# Fitting an antibody to a helix-turn-helix protein

How do you grip a surface that is both greasy and charged? This site on a helix-turn-helix DNA binding domain protein from unclassified Caudoviricetes sets methionine and aromatic rings among acidic and basic side chains. A binder must cover the nonpolar patch without stranding those charges away from water.

Target sequence: MDQPVTPVVSAAFDNPEEGTTATVDRLVMAASYWKISDSALRTLIYLTALACSSDKVISMTVPTADLDELERRGLARRDASRSDRVVLL

Starting antibody Fv: VH: EVQLVQSGAEVKKPGSSVKVSCKASGGLSSDVILNWVRQAPGQGLEWMGGIFLLYGRTNYAQKFQGRVTITADESTSTAYMELSSLRSEDTAVYFCARTRPGDDDDEYIWGQGTMVTVSS VL: QSVLTQPPSASGTPGLRVTISCSGSSSNSGLGVVNWYQHLPGTAPKLLIHSNDIRASGVPDRFSGSKSGTSASLAISGLQSEDEADYYCAAERSLYFAWVFGGGTKLTVL

The predicted pose of the binder on its target:
Amino acid sequence: MDQPVTPVVSAAFDNPEEGTTATVDRLVMAASYWKISDSALRTLIYLTALACSSDKVISMTVPTADLDELERRGLARRDASRSDRVVLL
Amino acid sequence: EVQLVQSGAEVKKPGSSVKVSCKASGGLSSDVILNWVRQAPGQGLEWMGGIFLLYGRTNYAQKFQGRVTITADESTSTAYMELSSLRSEDTAVYFCARTRPGDDDDEYIWGQGTMVTVSS
Amino acid sequence: QSVLTQPPSASGTPGLRVTISCSGSSSNSGLGVVNWYQHLPGTAPKLLIHSNDIRASGVPDRFSGSKSGTSASLAISGLQSEDEADYYCAAERSLYFAWVFGGGTKLTVL
Repeated sequence: MDQPVTPVVSAAFDNPEEGTTATVDRLVMAASYWKISDSALRTLIYLTALACSSDKVISMTVPTADLDELERRGLARRDASRSDRVVLL
Repeated sequence: EVQLVQSGAEVKKPGSSVKVSCKASGGLSSDVILNWVRQAPGQGLEWMGGIFLLYGRTNYAQKFQGRVTITADESTSTAYMELSSLRSEDTAVYFCARTRPGDDDDEYIWGQGTMVTVSS
Repeated sequence: QSVLTQPPSASGTPGLRVTISCSGSSSNSGLGVVNWYQHLPGTAPKLLIHSNDIRASGVPDRFSGSKSGTSASLAISGLQSEDEADYYCAAERSLYFAWVFGGGTKLTVL
């Protein structure tokens, strides 16, 4: 039952002006409109926490399939120059 | 099958408002967005805004912020778009579109369009 | 304001292949999720491609989409006269709903 994992050391919002004030709306959209998997939603919550409070949230690995799912729905992408950095879209 | 039926054509004077309706024949579900898109003569498609029905959250294109109001009435399965302070450049066909992502295929259903003409 | 750039026109020969490009302004955000529409004046737009490269139900397999970075492309193979239409790319921001349409490409089949 080994799933590929991806290390993530940082996350950031693509548009800082929309930052943390719309975070609940973004999670509701991901869960209820886009209907991403429970695993991907848990990963998105972790990445959101990392983007909001990077000094309080430890870096860790996430399932690679979750990042792939988030990218297919345009909710996140891995940074082209730093594959361990995620941008929330 | 769900169809979106829009209200009929309108002729308006500059400075007035228009309210276009969009009725979903099969009902509205909460997991959709109702979008409004317009096309002026000889121009391209332009998104105006939408409403996510789950909790009534709206979002508007910056160009229309302050002039457009999008609402929905679940009891009548009808969405509305009201555009105020009309100008001649607001002459366009206005479409509603219902969007719903799915597992295998995303559903995009469009209304027939409503012509709004703004002339003095 | 996001801008999606499409060529204003394209032409192709029946039976051959044509591509229509769509590019965003340079930025860290990229294009988001790209959809493609076929539009005949006087009718509602018809969805061809959603989620960058997934054909909508009922769309012939001669239509295909692709996306790379800030660029997306619609390809039509086996071009037919009924493919004469306006074609729009649209970018969709997925964490909150907002659409941006390209300026459209008028396709002529010669």

All structures and binding effects here are computed estimates that would need confirming by experiment. Binder residues are marked HC (heavy chain) or LC (light chain), and unmarked residues are the target's. Numbering runs sequentially along each chain, not by an antibody scheme. Each mutant is compared with the parent sequence, the best design so far.

## HC Y55M and LC L95I

How would these substitutions change engagement with the target?

Result: Predicted engagement is about the same, so the parent sequence stays. HC M55 gives up tyrosine's hydrogen bond to D25 but lies against D25 and V28. LC I95 keeps leucine's contact with R26 and loses L89.

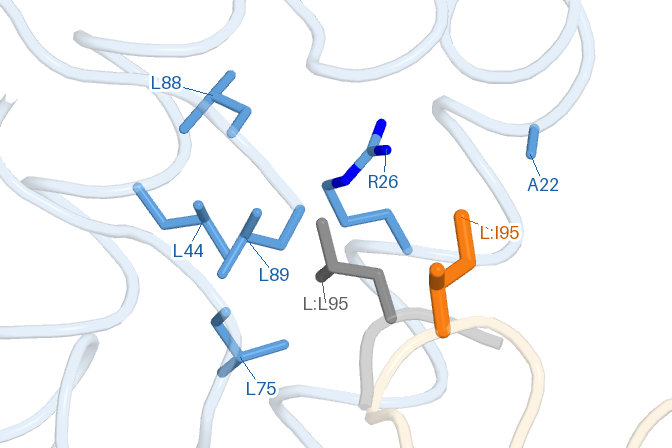
LC L95I near R26 and L89, with the old side chain gray, the new one orange and target residues blue. Throughout, dashed lines are the polar contacts of just the one model drawn; the description keeps to bonds found in a majority of the models.

## HC T99Q and LC S94I

Tighter, looser or the same?

Result: Much looser, by prediction. LC S94 hydrogen-bonds to W34 and the R73 backbone, whereas isoleucine only nestles against M29, W34 and L75. HC Q99 still bonds to Y33, now through backbone, and the LC R93 salt bridge to D14 disappears. Lost polar contacts plausibly outweigh the greasy gain.

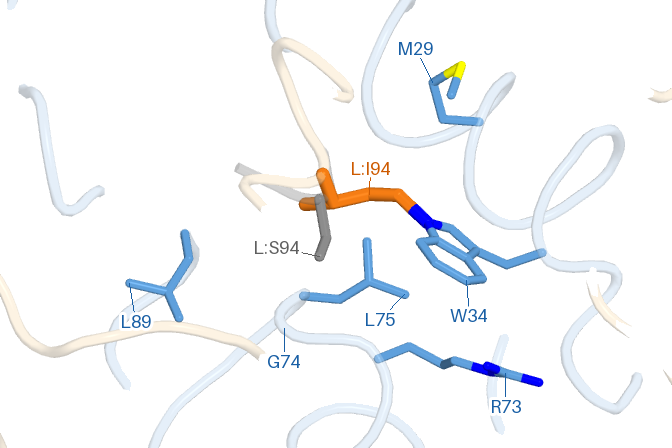
LC S94I among M29, W34, R73 and L75.

## HC F52A and LC S29N

Is this mutant worse at binding than the parent sequence?

Result: Yes, it is predicted to be far worse, with no reliable bound structure. HC F52 covers M29, S32 and Y33, while LC S29 only grazes the target, so removing the ring is the likelier cause.

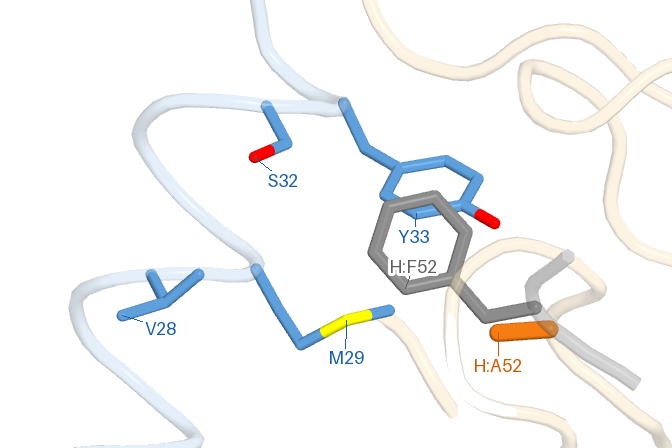
HC F52A facing M29, S32 and Y33.

## HC R57F, HC D106N and LC S29A

How would these substitutions change the interaction?

Result: Little change is predicted, and none is kept. Salt bridges from HC R57 to D25 and HC D106 to R73 vanish. New contacts may compensate: HC F57 rests on D25, V28 and M29, while LC A29 meets D14 and makes a backbone hydrogen bond with R77.

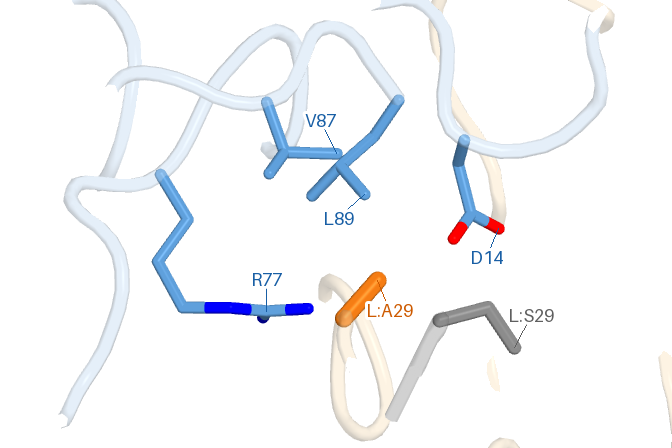
LC S29A beside D14, R77 and L89.

## HC I33Y, HC F52I and LC S94D

What happens to engagement?

Result: Predicted engagement weakens sharply, and the binding geometry is uncertain. HC I33 and HC F52 both touch Y33 in the parent sequence, so reshaping them may spoil that fit. Aspartate at LC 94 also lacks serine's hydrogen-bond-donating hydroxyl.

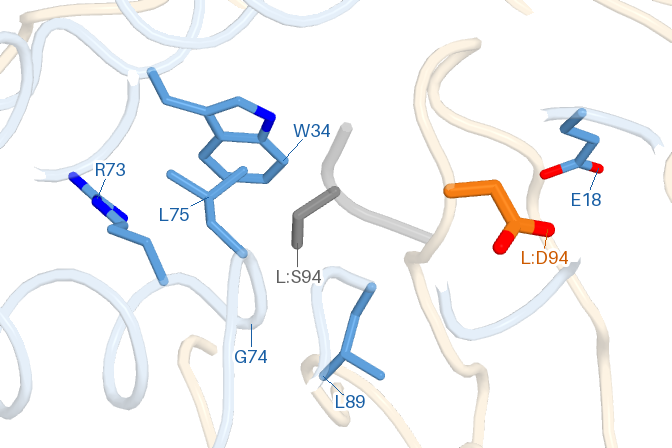
LC S94D laid onto the parent sequence's pose, near W34, R73 and G74.

## HC I33S, HC F52L and HC Y55F

What is the verdict: tighter, looser or the same?

Result: About the same in the prediction, so the parent sequence stays. HC S33 adds a hydrogen bond to Y33 as HC T99 loses its own. HC L52 holds M29 and Y33, leaving S32 to HC L54. HC F55 trades its D25 hydrogen bond for wider packing. Neighbors appear to cover for one another.

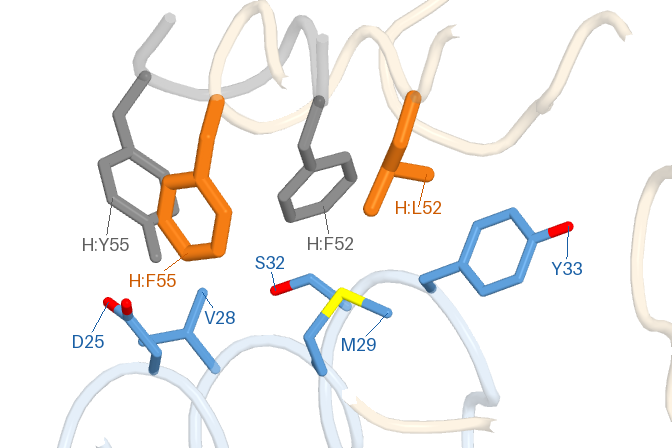
HC F52L and HC Y55F against D25, V28, M29 and Y33.

## HC I33E, LC V33Y and LC N52Q

Does this mutant bind worse than the parent sequence?

Result: Yes, far worse by computation, and no dependable complex emerges. Glutamate puts charge where HC I33 meets the ring of Y33, and tyrosine may crowd the spot where LC V33 meets R73. LC N52 only brushes R72, making it a weaker suspect.

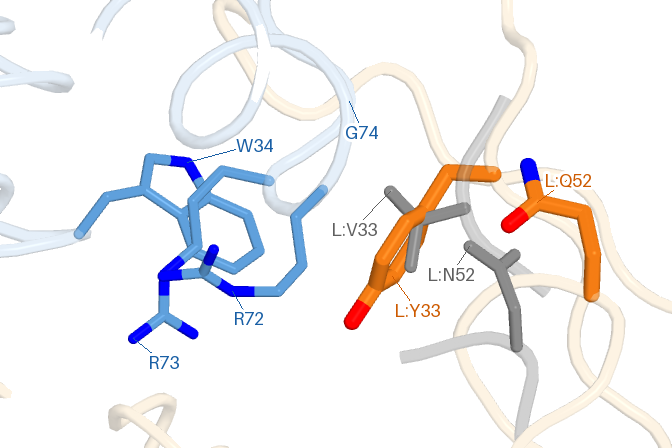
LC V33Y and LC N52Q near R72 and R73.

## HC D31S and HC P101Y

How would this pair change the interaction?

Result: It is predicted to weaken it greatly, leaving the pose unresolved. Serine cannot reproduce the salt bridge from HC D31 to K35. Compact, rigid HC P101 sits against Y33 and W34, where tyrosine may not fit.

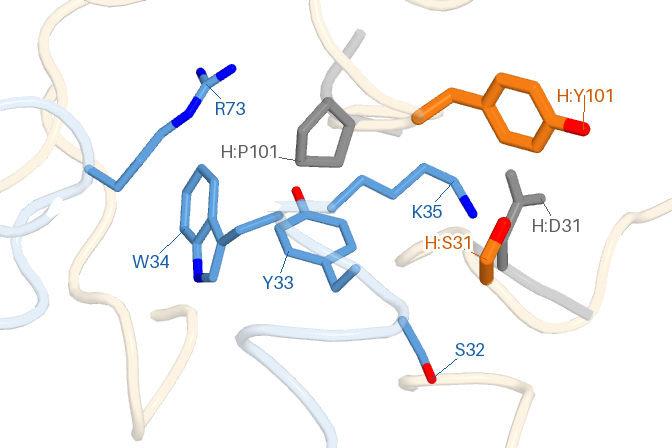
HC P101Y and HC D31S around Y33, W34 and K35.

## HC D31S, HC F52L and LC S94A

How would engagement respond?

Result: Predicted engagement weakens. HC S31 loses the K35 salt bridge, and HC L52 lets go of S32. LC A94 retains serine's packing but not its hydrogen bonds to W34 and R73. Since HC F52L is tolerated in another combination, the polar losses look more responsible.

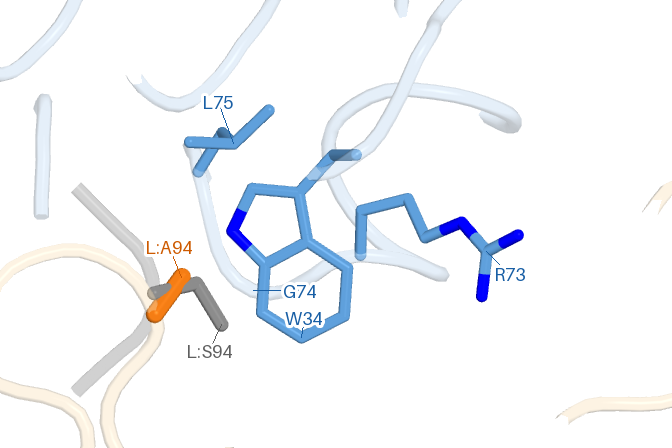
LC S94A beside W34, R73, G74 and L75.

## HC D31N, HC F52W and HC G102W

Is binding tighter, looser or unchanged?

Result: Predicted binding is much looser, with no trustworthy structure to inspect. Asparagine removes the charge facing K35. The tryptophans may overfill the spaces where HC F52 meets the helix and HC G102 makes a backbone hydrogen bond with R73.

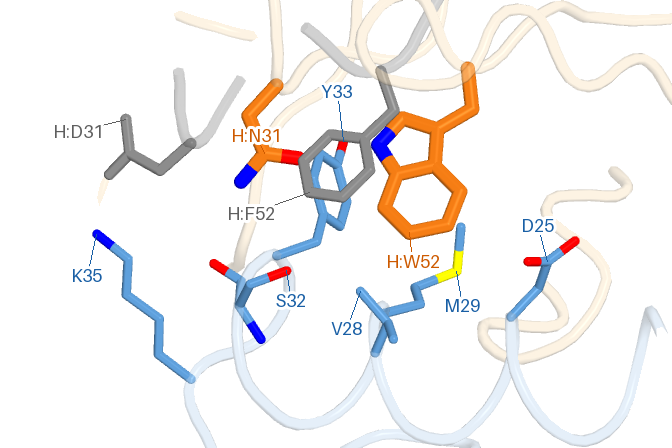
HC F52W and HC D31N near M29, Y33 and K35.

## HC F52T, HC R100I and HC D106S

Is this a poorer binder than the parent sequence?

Result: Yes, it is predicted to be worse. HC T52 reaches M29 but no longer S32 or Y33, HC S106 drops the R73 salt bridge, and HC I100 loses an already faint contact. Unchanged HC D31 also parts from K35, suggesting that the disturbance spreads.

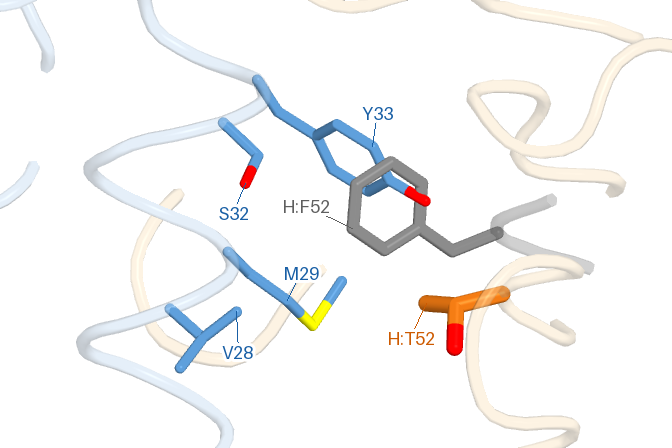
HC F52T opposite M29, S32 and Y33.

## HC D31W, HC Y55R and HC R57Y

What would these substitutions do to the interaction?

Result: They are expected to weaken it. HC R55 takes over the D25 salt bridge, and HC Y57 hydrogen-bonds to R26. But HC W31 leaves K35 for S32, and R73 loses its bonds to HC G102 and HC D106, which probably costs more than is gained.

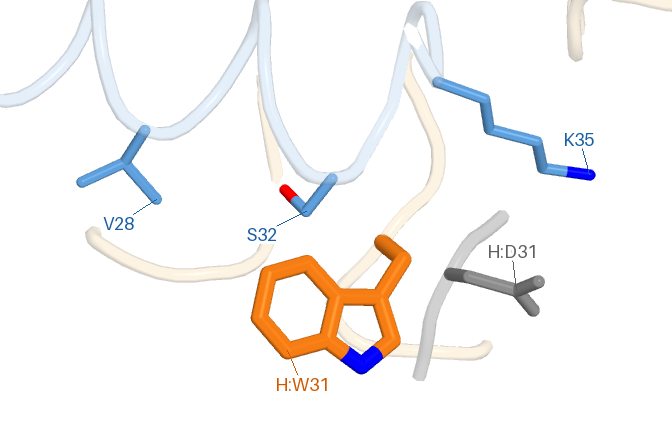
HC D31W near V28, S32 and K35.

## LC S29I, LC L31W and LC L95R

How would this trio change engagement?

Result: Predicted engagement strengthens, and this mutant becomes the parent sequence. LC I29 makes no lasting contact, and LC W31 newly skims G74 and L89. LC R95 keeps leucine's contacts with R26 and L89, though it brings positive charge close to R26.

These contacts do not readily explain the gain, which may come from shifts elsewhere. HC D103 replaces HC D106 as the salt-bridge partner of R73, LC E92 hydrogen-bonds to Y33, and LC Y96 meets D25.

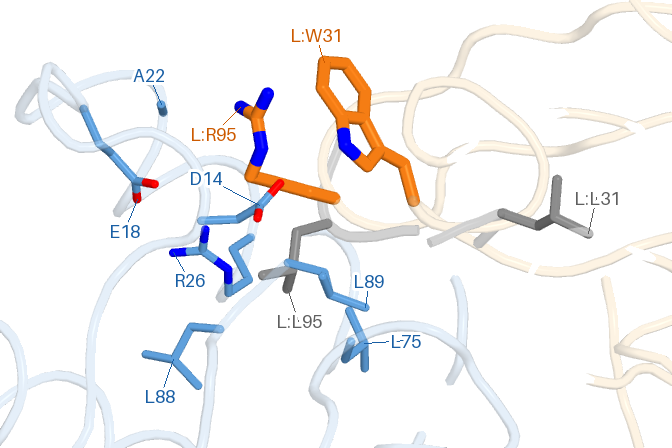
LC L95R and LC L31W near E18, R26 and L89.

## HC L54F and LC Y96T

Tighter, looser or the same as the new parent sequence?

Result: Tighter, by prediction, and both substitutions carry forward. HC F54 settles against S32, which leucine hardly reaches. LC T96 gives up tyrosine's contact with D25, while LC R95 gains packing against A22 and D25, and LC R93 pairs with D14. The smaller threonine may make room for its neighbor, though neither substitution is tested alone.

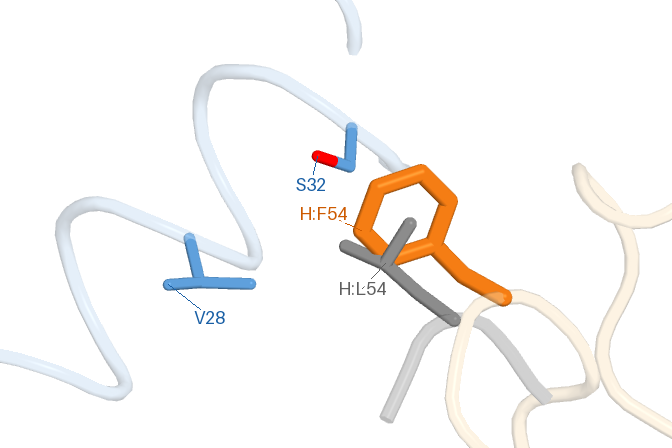
HC L54F beside V28 and S32.

## HC R100L and LC G30S

Is this mutant worse at binding?

Result: No, it is predicted to be roughly equivalent, and the parent sequence stays. HC 100 only grazes Y33 either way, with leucine also brushing K35. LC S30 loses glycine's faint contact with R77 and L89. The parent sequence's salt bridge from LC R95 to E18 also goes, without evident cost.

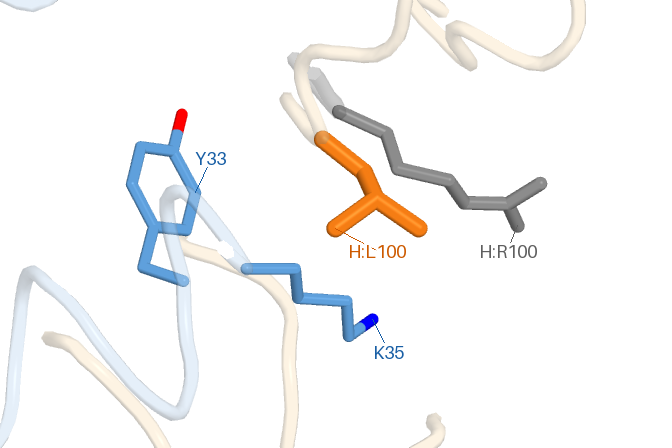
HC R100L near Y33 and K35.

## LC W31Q, LC S94R and LC R95G

How would these substitutions alter the interaction?

Result: They are predicted to weaken it greatly. LC Q31 gains contact with D14 and L89, and LC R94 keeps the hydrogen bonds to W34 and R73 but loses G74. LC G95 surrenders arginine's E18 salt bridge, its hydrogen bond to the L89 backbone and its packing along A22, D25 and R26. That loss probably matters, although bulk at LC 94 may contribute.

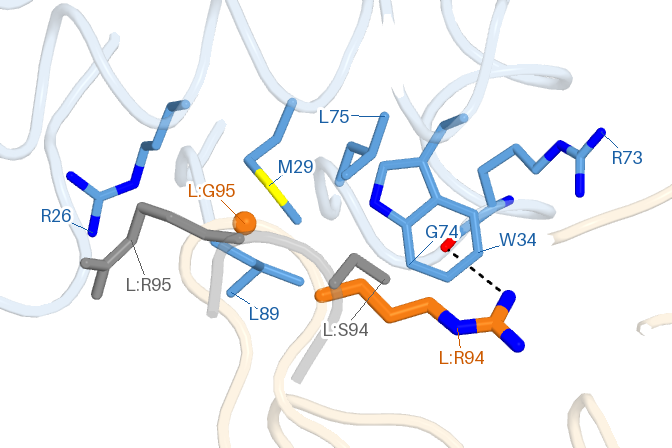
LC R95G and LC S94R among R26, W34, R73 and L89.

## The resulting design

The best design carries HC L54F with LC S29I, L31W, L95R and Y96T. It is predicted to bind far better than the start, through a confidently modelled interface.

Final sequence: VH: EVQLVQSGAEVKKPGSSVKVSCKASGGLSSDVILNWVRQAPGQGLEWMGGIFLFYGRTNYAQKFQGRVTITADESTSTAYMELSSLRSEDTAVYFCARTRPGDDDDEYIWGQGTMVTVSS VL: QSVLTQPPSASGTPGLRVTISCSGSSSNIGWGVVNWYQHLPGTAPKLLIHSNDIRASGVPDRFSGSKSGTSASLAISGLQSEDEADYYCAAERSRTFAWVFGGGTKLTVL

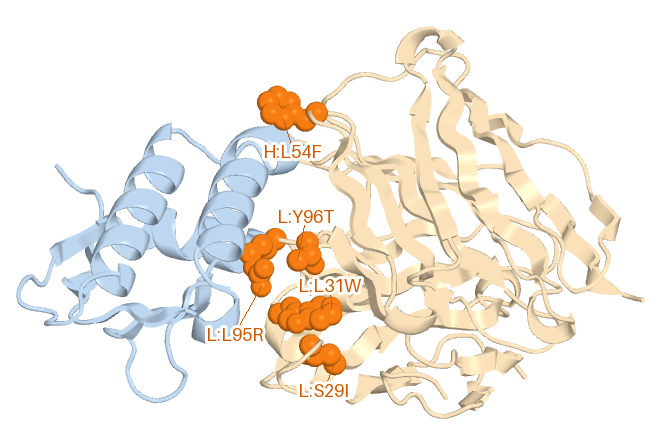
The final complex, with the target pale blue, the binder pale orange and substituted side chains as orange spheres.

## What this target wants

The predictions favor a snug nonpolar cover over M29, S32, Y33 and W34, supplied by HC I33, F52, F54 and P101. Leucine can serve at HC 52 in one combination, while mutants with alanine, threonine, isoleucine or tryptophan there fare worse.

Around that center, they favor aspartate at HC 31 facing K35 and a small, hydrogen-bonding serine at LC 94 beside W34 and R73. They also favor a long arginine at LC 95, reaching toward E18 and D25, with threonine next to it. The salt bridges at HC 57 and HC 106 look negotiable when other contacts compensate.

Because substitutions come in groups, these preferences are inferences. They argue against charge at HC 33, glycine at LC 95, and bulky rings at HC 101, HC 102 or LC 33, where the antibody already lies close to the target.